# Substitutions in a nanobody designed against a Tessaracoccus FMN reductase

The starting design was a 113-residue nanobody (VHH), modelled on a group of surface loops of an NADPH-dependent FMN reductase from Tessaracoccus. All structures and outcomes described here were computed, and none was measured in an experiment.

Target sequence: MALKLIVTSTRDSRVGDAIAQRIAPAIAEGAGREVEVLDLVDVNLPLSLEPQMPSLGNYQHATTKAWAETVASADGFVFLTPEYNGFFTAAAKNAVDTVYAEWGGKPAAIVGYGFAGANRAVPMLAQLLTNVNLEVAESSVQMPFGEALGEEGLDIDALVAPHIDALRALGAQLA

Starting nanobody: EVQLVESGGGVVQPGGSLRLSCVASRIIFREAVLAWYRQTPGNQRDWLATIKDPEWIKYADSVKGRFTVSRDNAKNTVYLQMNSLRPEDTALYYCRDQITHYWGQGTLVTVSS

A model of the two together, with the target as the first chain:
């Protein structure tokens, strides 16, 4: 089984997919195993219409069952989040809420990015992940834009470069 | 789809002033970092100013002291106040999202007597 790097931004005008491609190699190197990028845009998960609480494990909808199988197939997770309105994304919340048992006992970590490195979103997401019994890494990687935001706009290579060692260490925590 | 729509361009005499507007939609405006650029025919777009919030603003040396950028979060709008305009300020002016690199369509400013 592989680690899943979950891209939680789903807006048309996003950079999370590009950031994921740039950080995945460092995380994989640190973990000593493959990291599969899992883009919530591609998953295209509806708001859940399940008639019962996910904790009961009685999923009725095909999209819920497919998501449950995807989550169950992973050994651990990295959640990549921007900060929207001071919080993590609605897509991340929905993805976590849609299933329950499939998360439990697995390691998880968070990579935040944004003007302030998602410094408000990251701890709130950590709470959510803990509430579904993920074993959340004590340290996250937060990538503030800083000097990566220059005259030509955001430079993703410059954004990620200072955090490569931390990303490797984050991957090692998930091994 | 992200939309950035500039307006307020026009013809003005040297020494005059104009205020350009950029209305943003389909983005999280509070988190946006927006910039103004300009372009003359045959040249690259030149960066003029970037704004995140009132305490984080950057200006190109060529316009510092003459141009002021501001934002109105209630209207999802960024402004470029251009004072003491010169003929060399004649250009197509663009708004840009510095995070995603999306461009507006531009608004033309002509400074001529």
């Amino acid at each position: 089984m592989a680690l899943k790097l979950i891209v939680t931004s789903t807006r048309d005008s996003r950079v999370g997919d590009a950031i994921a491609q740039r950080i995945a190699p460092a995380i994989a190197e640190g973990a000593g195993r493959e990291v599969e990028v899992l883009d919530l845009v591609d998953v295209n998960l509806p708001l859940s219409l399940e008639p019962q609480m996910p904790s009961l494990g009685n999923y009725q909808h095909a999209t819920t069952k497919a998501w449950a199988e995807t989550v169950a197939s992973a050994d651990g997770f990295v959640f990549l989040t921007p900060e929207y309105n001071g919080f993590f994304t609605a897509a991340a919340k929905n993805a976590v809420d849609t299933v329950y048992a499939e998360w439990g006992g697995k390691p998880a970590a968070i990579v935040g990015y944004g003007f302030a490195g998602a410094n408000r979103a990251v701890p709130m997401l950590a709470q959510l992940l803990t509430n579904v019994n993920l074993e959340v890494a004590e340290s996250s990687v937060q990538m503030p834009f800083g000097e990566a935001l220059g005259e030509e706009g955001l430079d993703i290579d410059a954004l990620v470069a200072p955090h490569i060692d931390a990303l490797r260490a984050l991957g090692a925590q998930l091994a | 789809e992200v939309q950035l729509v500039e307006s307020g361009g026009g013809v003005v005499q040297p020494g005059g002033s104009l205020r350009l507007s950029c209305v943003a939609s389909r983005i999280i405006f509070r988190e946006a970092v927006l910039a103004w650029y300009r372009q003359t025919p045959g040249n690259q777009r030149d960066w003029l100013a970037t704004i995140k919030d009132p305490e984080w603003i950057k200006y190109a040396d060529s316009v510092k002291g003459r141009f002021t950028v501001s934002r109105d979060n209630a209207k999802n709008t960024v402004y470029l106040q251009m004072n003491s305009l010169r003929p060399e300020d004649t250009a197509l002016y663009y708004c840009r999202d510095q995070i995603t690199h999306y461009w507006g369509q531009g608004t033309l400013v002509t400074v001529s007597s």

Residues are numbered sequentially along each chain, without an antibody numbering scheme.

The binder's CDR3 lay along the target loop running from L149 to L154. Binder residues R96, Q98 and H101 hydrogen-bonded to the backbone of target E152, E151 and L154, respectively, and Q98 also paired its own backbone with that of L154. Binder I99 sat against target V15, F145 and L154, while T100 and Y102 rested on target S13.

In CDR1, I28 lay against target R11 and Y84, V33 touched target L149, and R30 stood near the similarly charged R120 of the target. In CDR2, K52 and W56 both met target F115. The framework also took part, with Y37 and W47 at target E151, and E1 and V2 at target D12 and S13. This design served as the initial running best.

Mutant 1. Judged against the running best, the I28L, I99F mutant's predicted hold on the target was far looser. The model could not place it reliably, so no new contacts could be read. Leucine moves the branch point of the side chain that had fitted against target R11 and Y84, and phenylalanine adds a rigid ring where isoleucine had met V15, F145 and L154. Both residues stayed hydrophobic, which suggests a problem of shape or size, though either could have been responsible. Neither was kept.

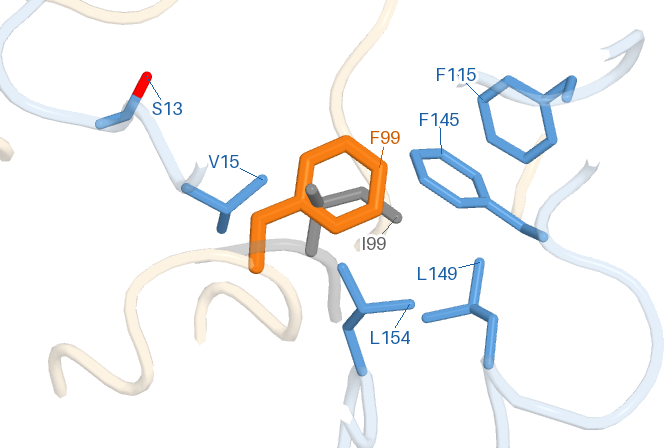
I99F among target V15, F145 and L154, with the old side chain in gray, the new one in orange and the target's residues in blue. In every panel, a dashed line is a polar contact in that particular model; the text follows the consensus of the predictions, so the two can differ.

Mutant 2. Carrying I99V and H101K in CDR3, the binder was predicted to interact with the target more strongly than the running best did. The smaller V99 still lay against target V15 and F145 but no longer reached L154. K101 preserved the hydrogen bond to the L154 backbone and put a positive charge near a loop bearing the acidic E151 and E152. That charge may have helped, although no salt bridge appeared and this mutant could not separate the two substitutions. Both were carried forward.

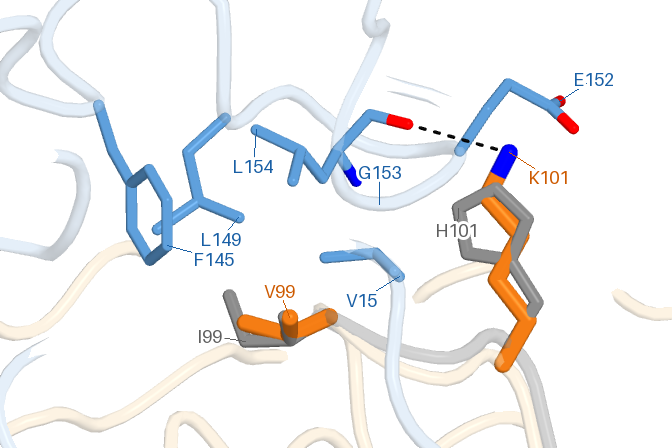
I99V and H101K with target V15, F145, G153 and L154.

Mutant 3. K52Y in CDR2 was, by prediction, a probable improvement. Lysine and tyrosine both lay against target F115, so the partner stayed the same while the chemistry changed. A tyrosine ring offers a phenylalanine a broad, rigid surface, and it avoids holding a charged group beside a nonpolar one. Better aromatic packing was the likely explanation, and Y52 joined the running best.

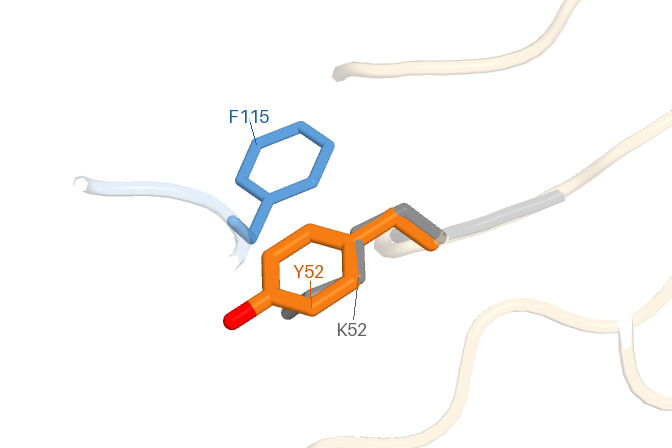
K52Y beside target F115.

Mutant 4. The E31D mutant's computed binding roughly paralleled that of the running best. In CDR1, E31 had placed its negative charge near target E83. The shorter aspartate no longer had that close approach and hydrogen-bonded to the backbone of target N85. The exchange looked chemically favorable, but the contacts did not explain why it brought no clear gain. The running best kept E31.

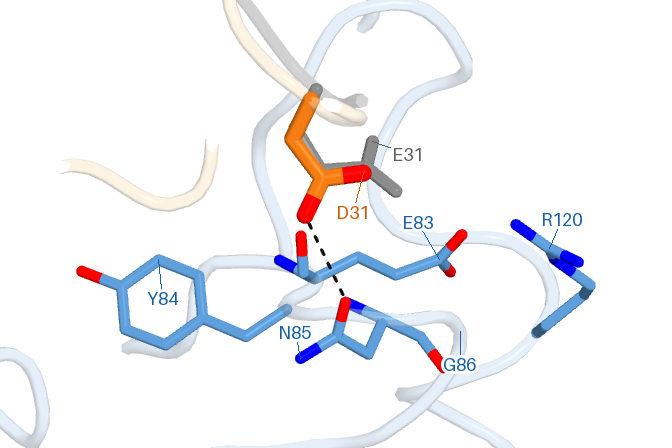
E31D near target E83, Y84 and N85.

Mutant 5. With Y52K and R96H swapped in, the nanobody ended up a much weaker binder in the model. K52 still touched target F115, but histidine at CDR3 position 96 only grazed E152, whose backbone the arginine had hydrogen-bonded. Binder Q98 also lost its bond to the E151 backbone, and W56 lost a contact that it had by then made with L149. New packing of binder K101 against G153 and L154 did not compensate. Y52K undid the preceding gain, and histidine's shorter reach plausibly added to the cost. Both were discarded.

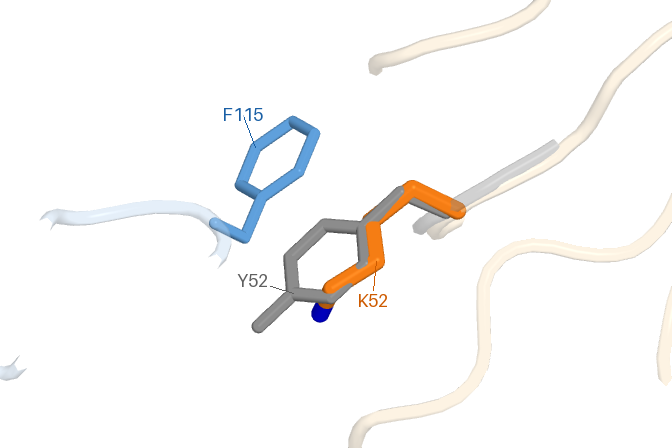
Y52K beside target F115.

Mutant 6. Compared with the running best, the R26K, E31D, T100I mutant had a firmer predicted hold on the target. In CDR1, R26 had only brushed target S13, and K26 made no lasting contact. D31 again traded proximity to E83 for a hydrogen bond to the N85 backbone. In CDR3, I100 extended the threonine's contact with S13 to include R14, while binder Y102 came away from S13.

Isoleucine's larger nonpolar surface could suit the aliphatic part of an arginine such as R14. Since E31D alone had changed little, T100I was a plausible contributor, but it was not tested by itself. All three substitutions were carried forward.

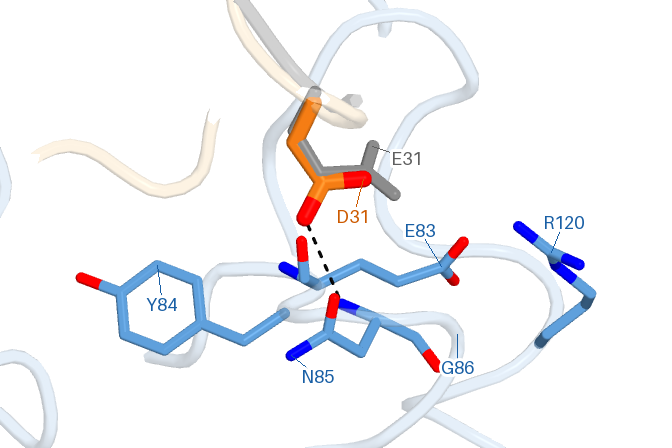
E31D with target E83, N85 and R120.

Mutant 7. Carrying D31M, the binder formed a modelled interaction far weaker than that of the running best. Methionine lay against target E83 and gave up the hydrogen bond to the N85 backbone, leaving a nonpolar side chain beside a carboxylate. Glutamate had also lacked that bond and had done about as well as aspartate, so the missing bond was unlikely to be the whole cause. The position more probably favored a polar or acidic residue. D31 stayed.

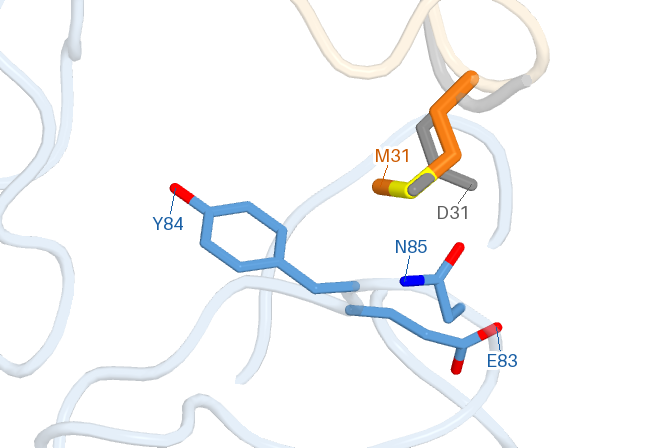
D31M next to target E83, Y84 and N85.

Mutant 8. W56I with Q98S was predicted to be a severe impairment. No dependable bound arrangement emerged. In the running best, the broad ring of CDR2's W56 spanned target F115 and L149, while Q98 in CDR3 bonded to the E151 and L154 backbones and lay against G153. Isoleucine would cover less surface, and serine would probably fall short of E151, though its main chain could in principle still pair with L154. The loss could not be assigned to either substitution, and both were dropped.

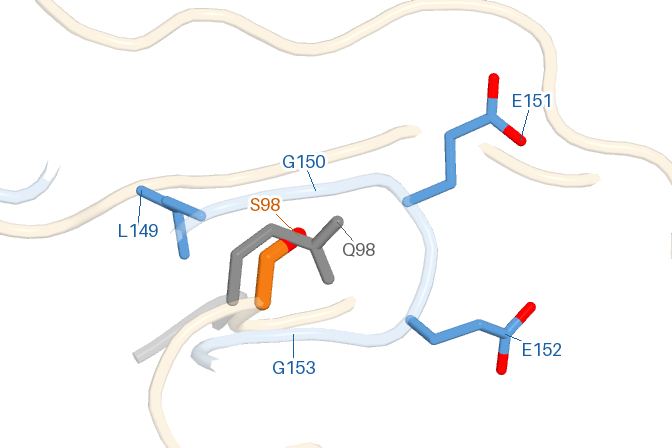
Q98S beside the target loop from L149 to G153.

Mutant 9. The predicted binding of the V33T, Y52E, R96K mutant underperformed the running best by a wide margin. V33 in CDR1 had by now been touching both F145 and L149 of the target, whereas threonine retained only L149. E52 still met F115, and K96 still hydrogen-bonded to the E152 backbone. Most partners therefore survived, but a hydroxyl and a carboxylate now faced hydrophobic side chains. That mismatch may have caused the loss, although a cost from R96K could not be excluded. None was kept.

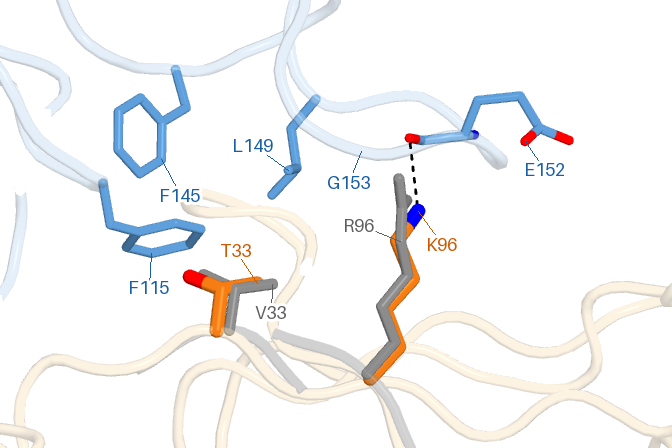
V33T and R96K with target F145, L149 and E152.

Mutant 10. Swapping in Y52P gave a binder expected to be much weaker. Proline still touched target F115, but binder W56 lost its contact with L149. Proline has a small ring and restricts the backbone, so it may have both reduced the surface offered to F115 and shifted the CDR2 loop. W56 had lost the same contact in mutant 5, suggesting that tyrosine also helped position its neighbor. Y52 was retained.

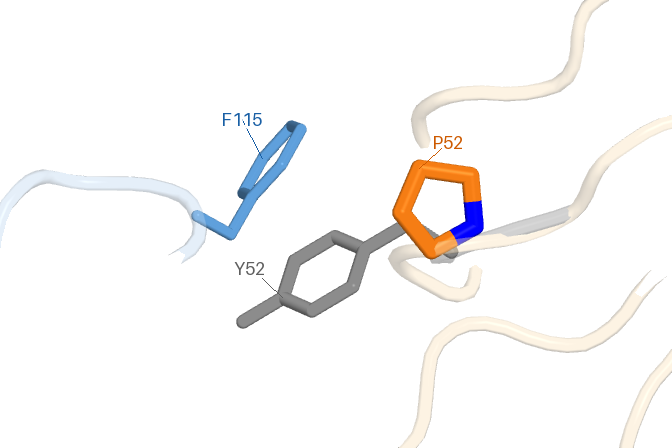
Y52P beside target F115.

Mutant 11. Relative to the running best, the I28V, V33A mutant's computed hold was far looser. Both substitutions trimmed CDR1 side chains. V28 only skimmed target R11 and N85, where isoleucine had rested against R11 and Y84, and A33 lost F145 and scarcely reached L149. Binder D31, lying between them, also lost its bond to the N85 backbone. The loop seemed to need this bulk to stay seated, though the share of each position was unresolved. Both were rejected.

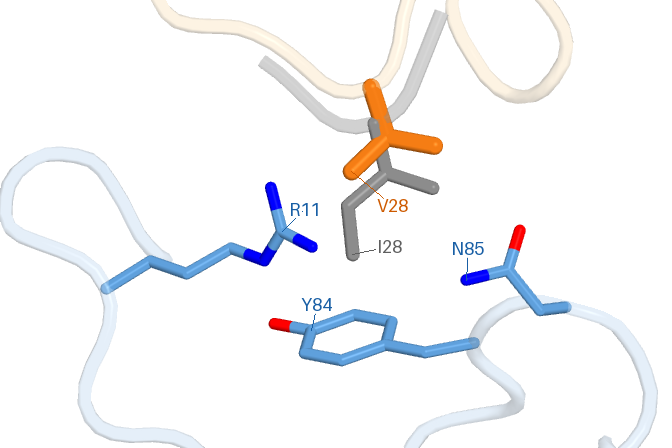
I28V near target R11, Y84 and N85.

Mutant 12. With I28K, the binder's predicted interaction was weaker than that of the running best. Lysine still lay along target R11, but it lost Y84 and brought its positive charge close to the arginine's. Repulsion and poorer packing could each have contributed. Isoleucine, which covered both target residues without adding charge, remained in place.

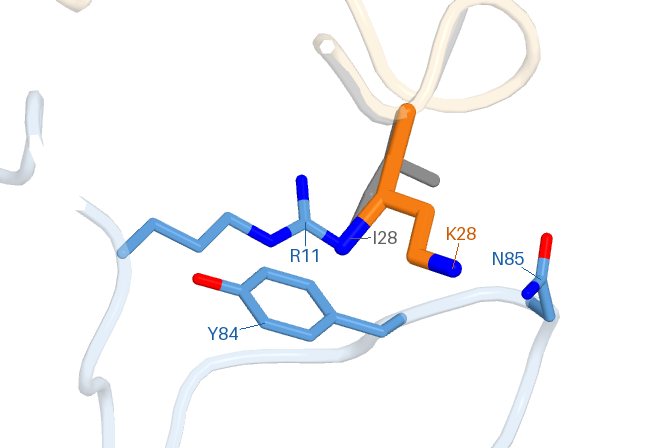
I28K with target R11, Y84 and N85.

Mutant 13. K101H came out of the prediction as a probable impairment. In the running best, K101 lay against target G153 as well as hydrogen-bonding to the L154 backbone, and histidine did the same, so the contacts did not explain the difference. Lysine's charge or flexibility may have suited this acidic loop better than a mostly neutral ring. Because it isolated position 101, this reversal suggested that H101K had contributed to the gain in mutant 2. K101 was kept.

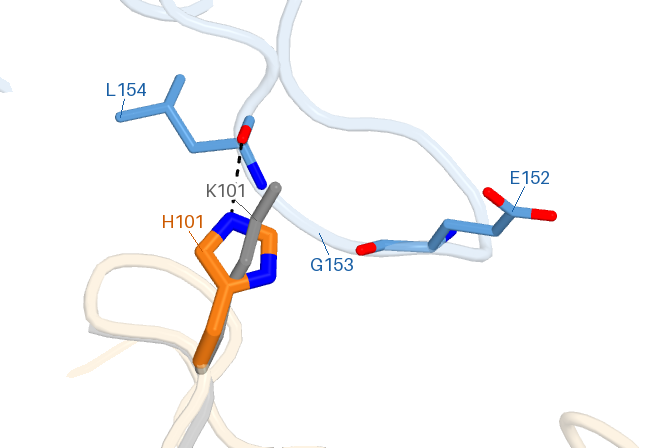
K101H beside target E152, G153 and L154.

Mutant 14. The K101S mutant's modelled binding fell far below that of the running best. Serine made no persistent contact with the target, giving up both G153 and the bond to L154. The surrounding interface also rearranged. Binder Q98 left E151 and G153 to bond with the G150 backbone and rest on L149, R96 gained a bond to the E151 backbone, and W56 lost L149.

Histidine had preserved the local contacts at a smaller cost, so position 101 appeared to need enough reach to hold CDR3 in register with the target loop. The substitution was discarded.

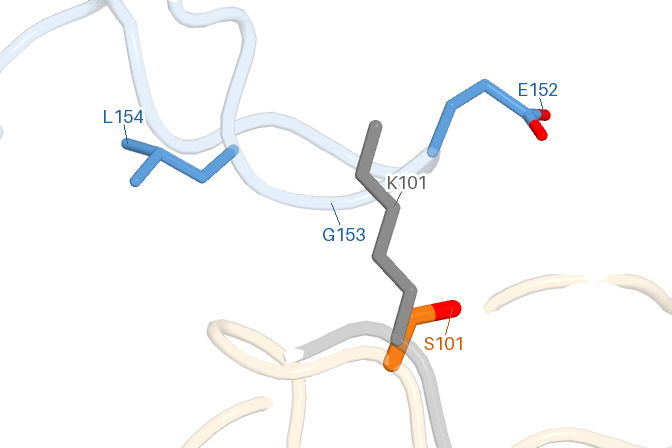
K101S near target E152, G153 and L154.

Mutant 15. Once Y52L, I100T and K101H were swapped in, the nanobody was predicted to bind much more weakly. L52 still met target F115, though without an aromatic ring. T100 kept S13 but lost R14, and binder Y102 returned to S13. H101 retained the bond to the L154 backbone but no longer lay against G153. K101H alone had cost less, which implied a further penalty from Y52L, I100T or the combination. None was adopted.

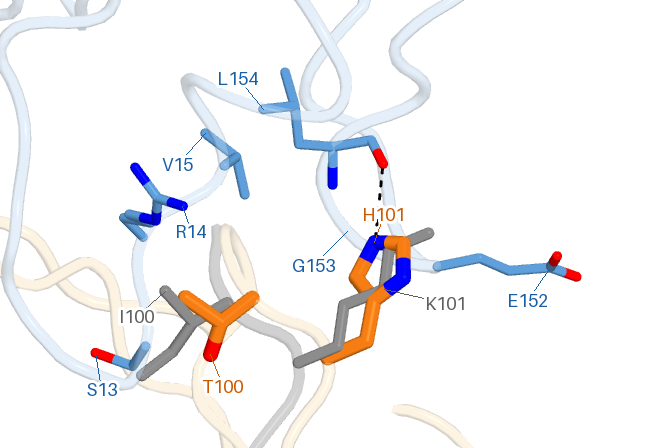
K101H and I100T with target S13, R14, G153 and L154.

Mutant 16. Set against the running best, the V33I, R96I mutant's expected hold was far looser. The model failed to settle on a binding position. Isoleucine at 96 could not supply the side-chain hydrogen bond that arginine had made to the target's E152 backbone, and the extra carbon at 33 may have crowded F145 and L149. Both explanations remained conjecture without a reliable structure, and the running best was unchanged.

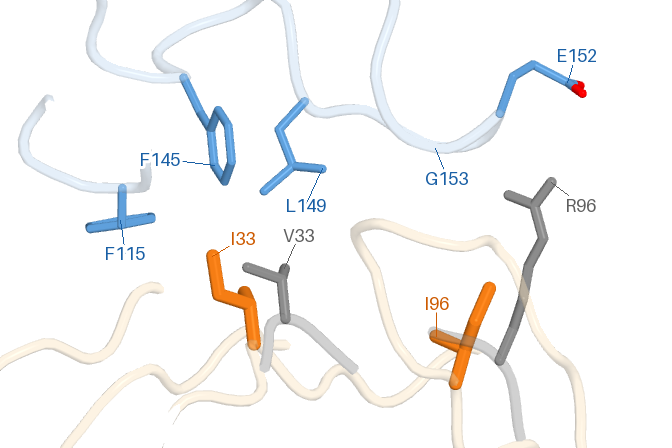
V33I and R96I with target F145, L149 and E152.

Mutant 17. Carrying D31S, W56I and Q98R, the binder had a far weaker computed interaction than the running best. Its placement on the target was uncertain. The substitutions removed the carboxylate that had bonded to target N85, the ring that had covered F115 and L149, and the amide beside E151. Arginine might have been expected to suit the acidic loop, but glutamine's hydrogen bonds had been to its backbone, where geometry probably mattered more than charge. W56I was shared with mutant 8 and could have hurt both, though it was never isolated. All three were dropped.

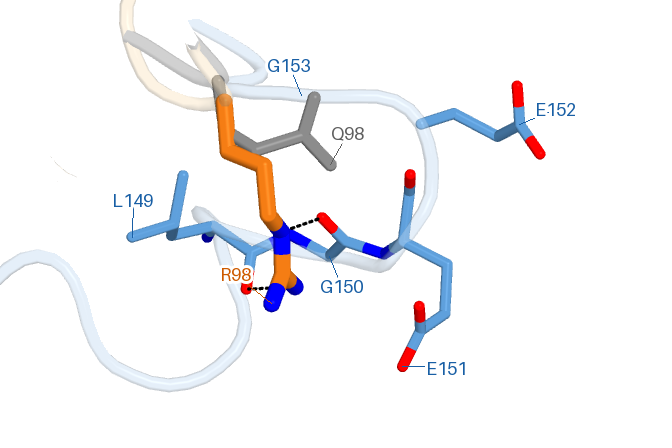
Q98R beside the target loop from L149 to G153.

Mutant 18. V33Y, R96K and I100R together were predicted to be a large impairment. The model found no trustworthy way to seat this mutant. Tyrosine may have been too large for valine's place against target F145 and L149, and arginine at 100 would have brought a positive charge toward target R14. Lysine at 96 had kept the E152 bond in mutant 9, but that mutant had also fared poorly, so its effect stayed unknown. None was carried forward.

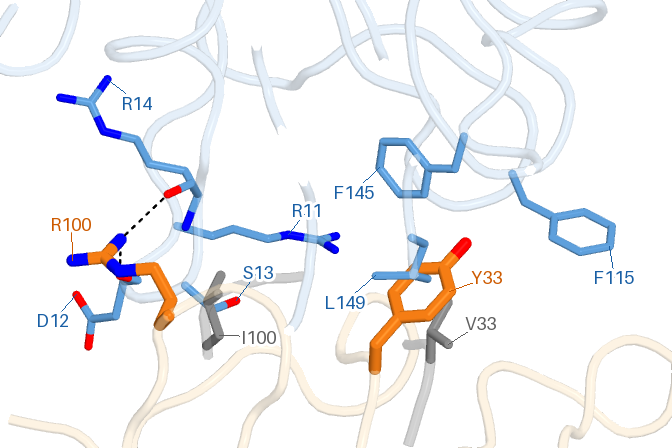
I100R and V33Y with target S13, R14, F145 and L149.

The best design overall was mutant 6, which differed from the start by R26K, E31D, K52Y, I99V, T100I and H101K. It was predicted to bind far better than the starting nanobody, and its interface was modelled with confidence.

Final nanobody: EVQLVESGGGVVQPGGSLRLSCVASKIIFRDAVLAWYRQTPGNQRDWLATIYDPEWIKYADSVKGRFTVSRDNAKNTVYLQMNSLRPEDTALYYCRDQVIKYWGQGTLVTVSS

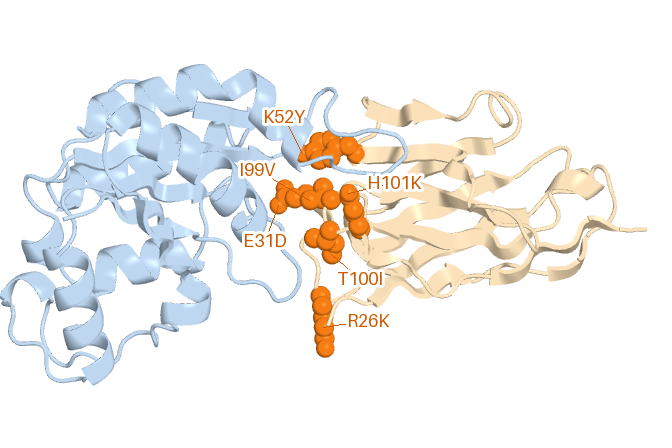
The whole final complex, with the target in pale blue, the binder in pale orange and the side chains that differ from the start as orange spheres.

On this target, the predictions favored polar side chains able to reach the backbone of the E151 to L154 loop. Binder R96, Q98 and K101 filled that role, supported by framework Y37 and W47 at E151. The evidence was most direct at 101, where lysine was preferred to histidine and serine was much poorer. Positions 96 and 98 were changed only alongside others, always with a large predicted loss.

Around target F115 and L149, the predictions favored the aromatic pair Y52 and W56, with tyrosine clearly preferred to lysine or proline. Compact hydrophobic residues suited the remaining packing sites: V33 against F145 and L149, V99 against V15 and F145, I28 against R11 and Y84, and I100 against S13 and R14. Beside target N85, binder position 31 did about equally well with aspartate or glutamate.

The predictions argued against a positive charge at 28 beside target R11, methionine at 31, proline at 52 and a short side chain at 101. Less certainly, since the evidence came from combined substitutions, they also disfavored changing the size or polarity of V33, replacing W56, enlarging 99 to a ring or placing arginine at 100.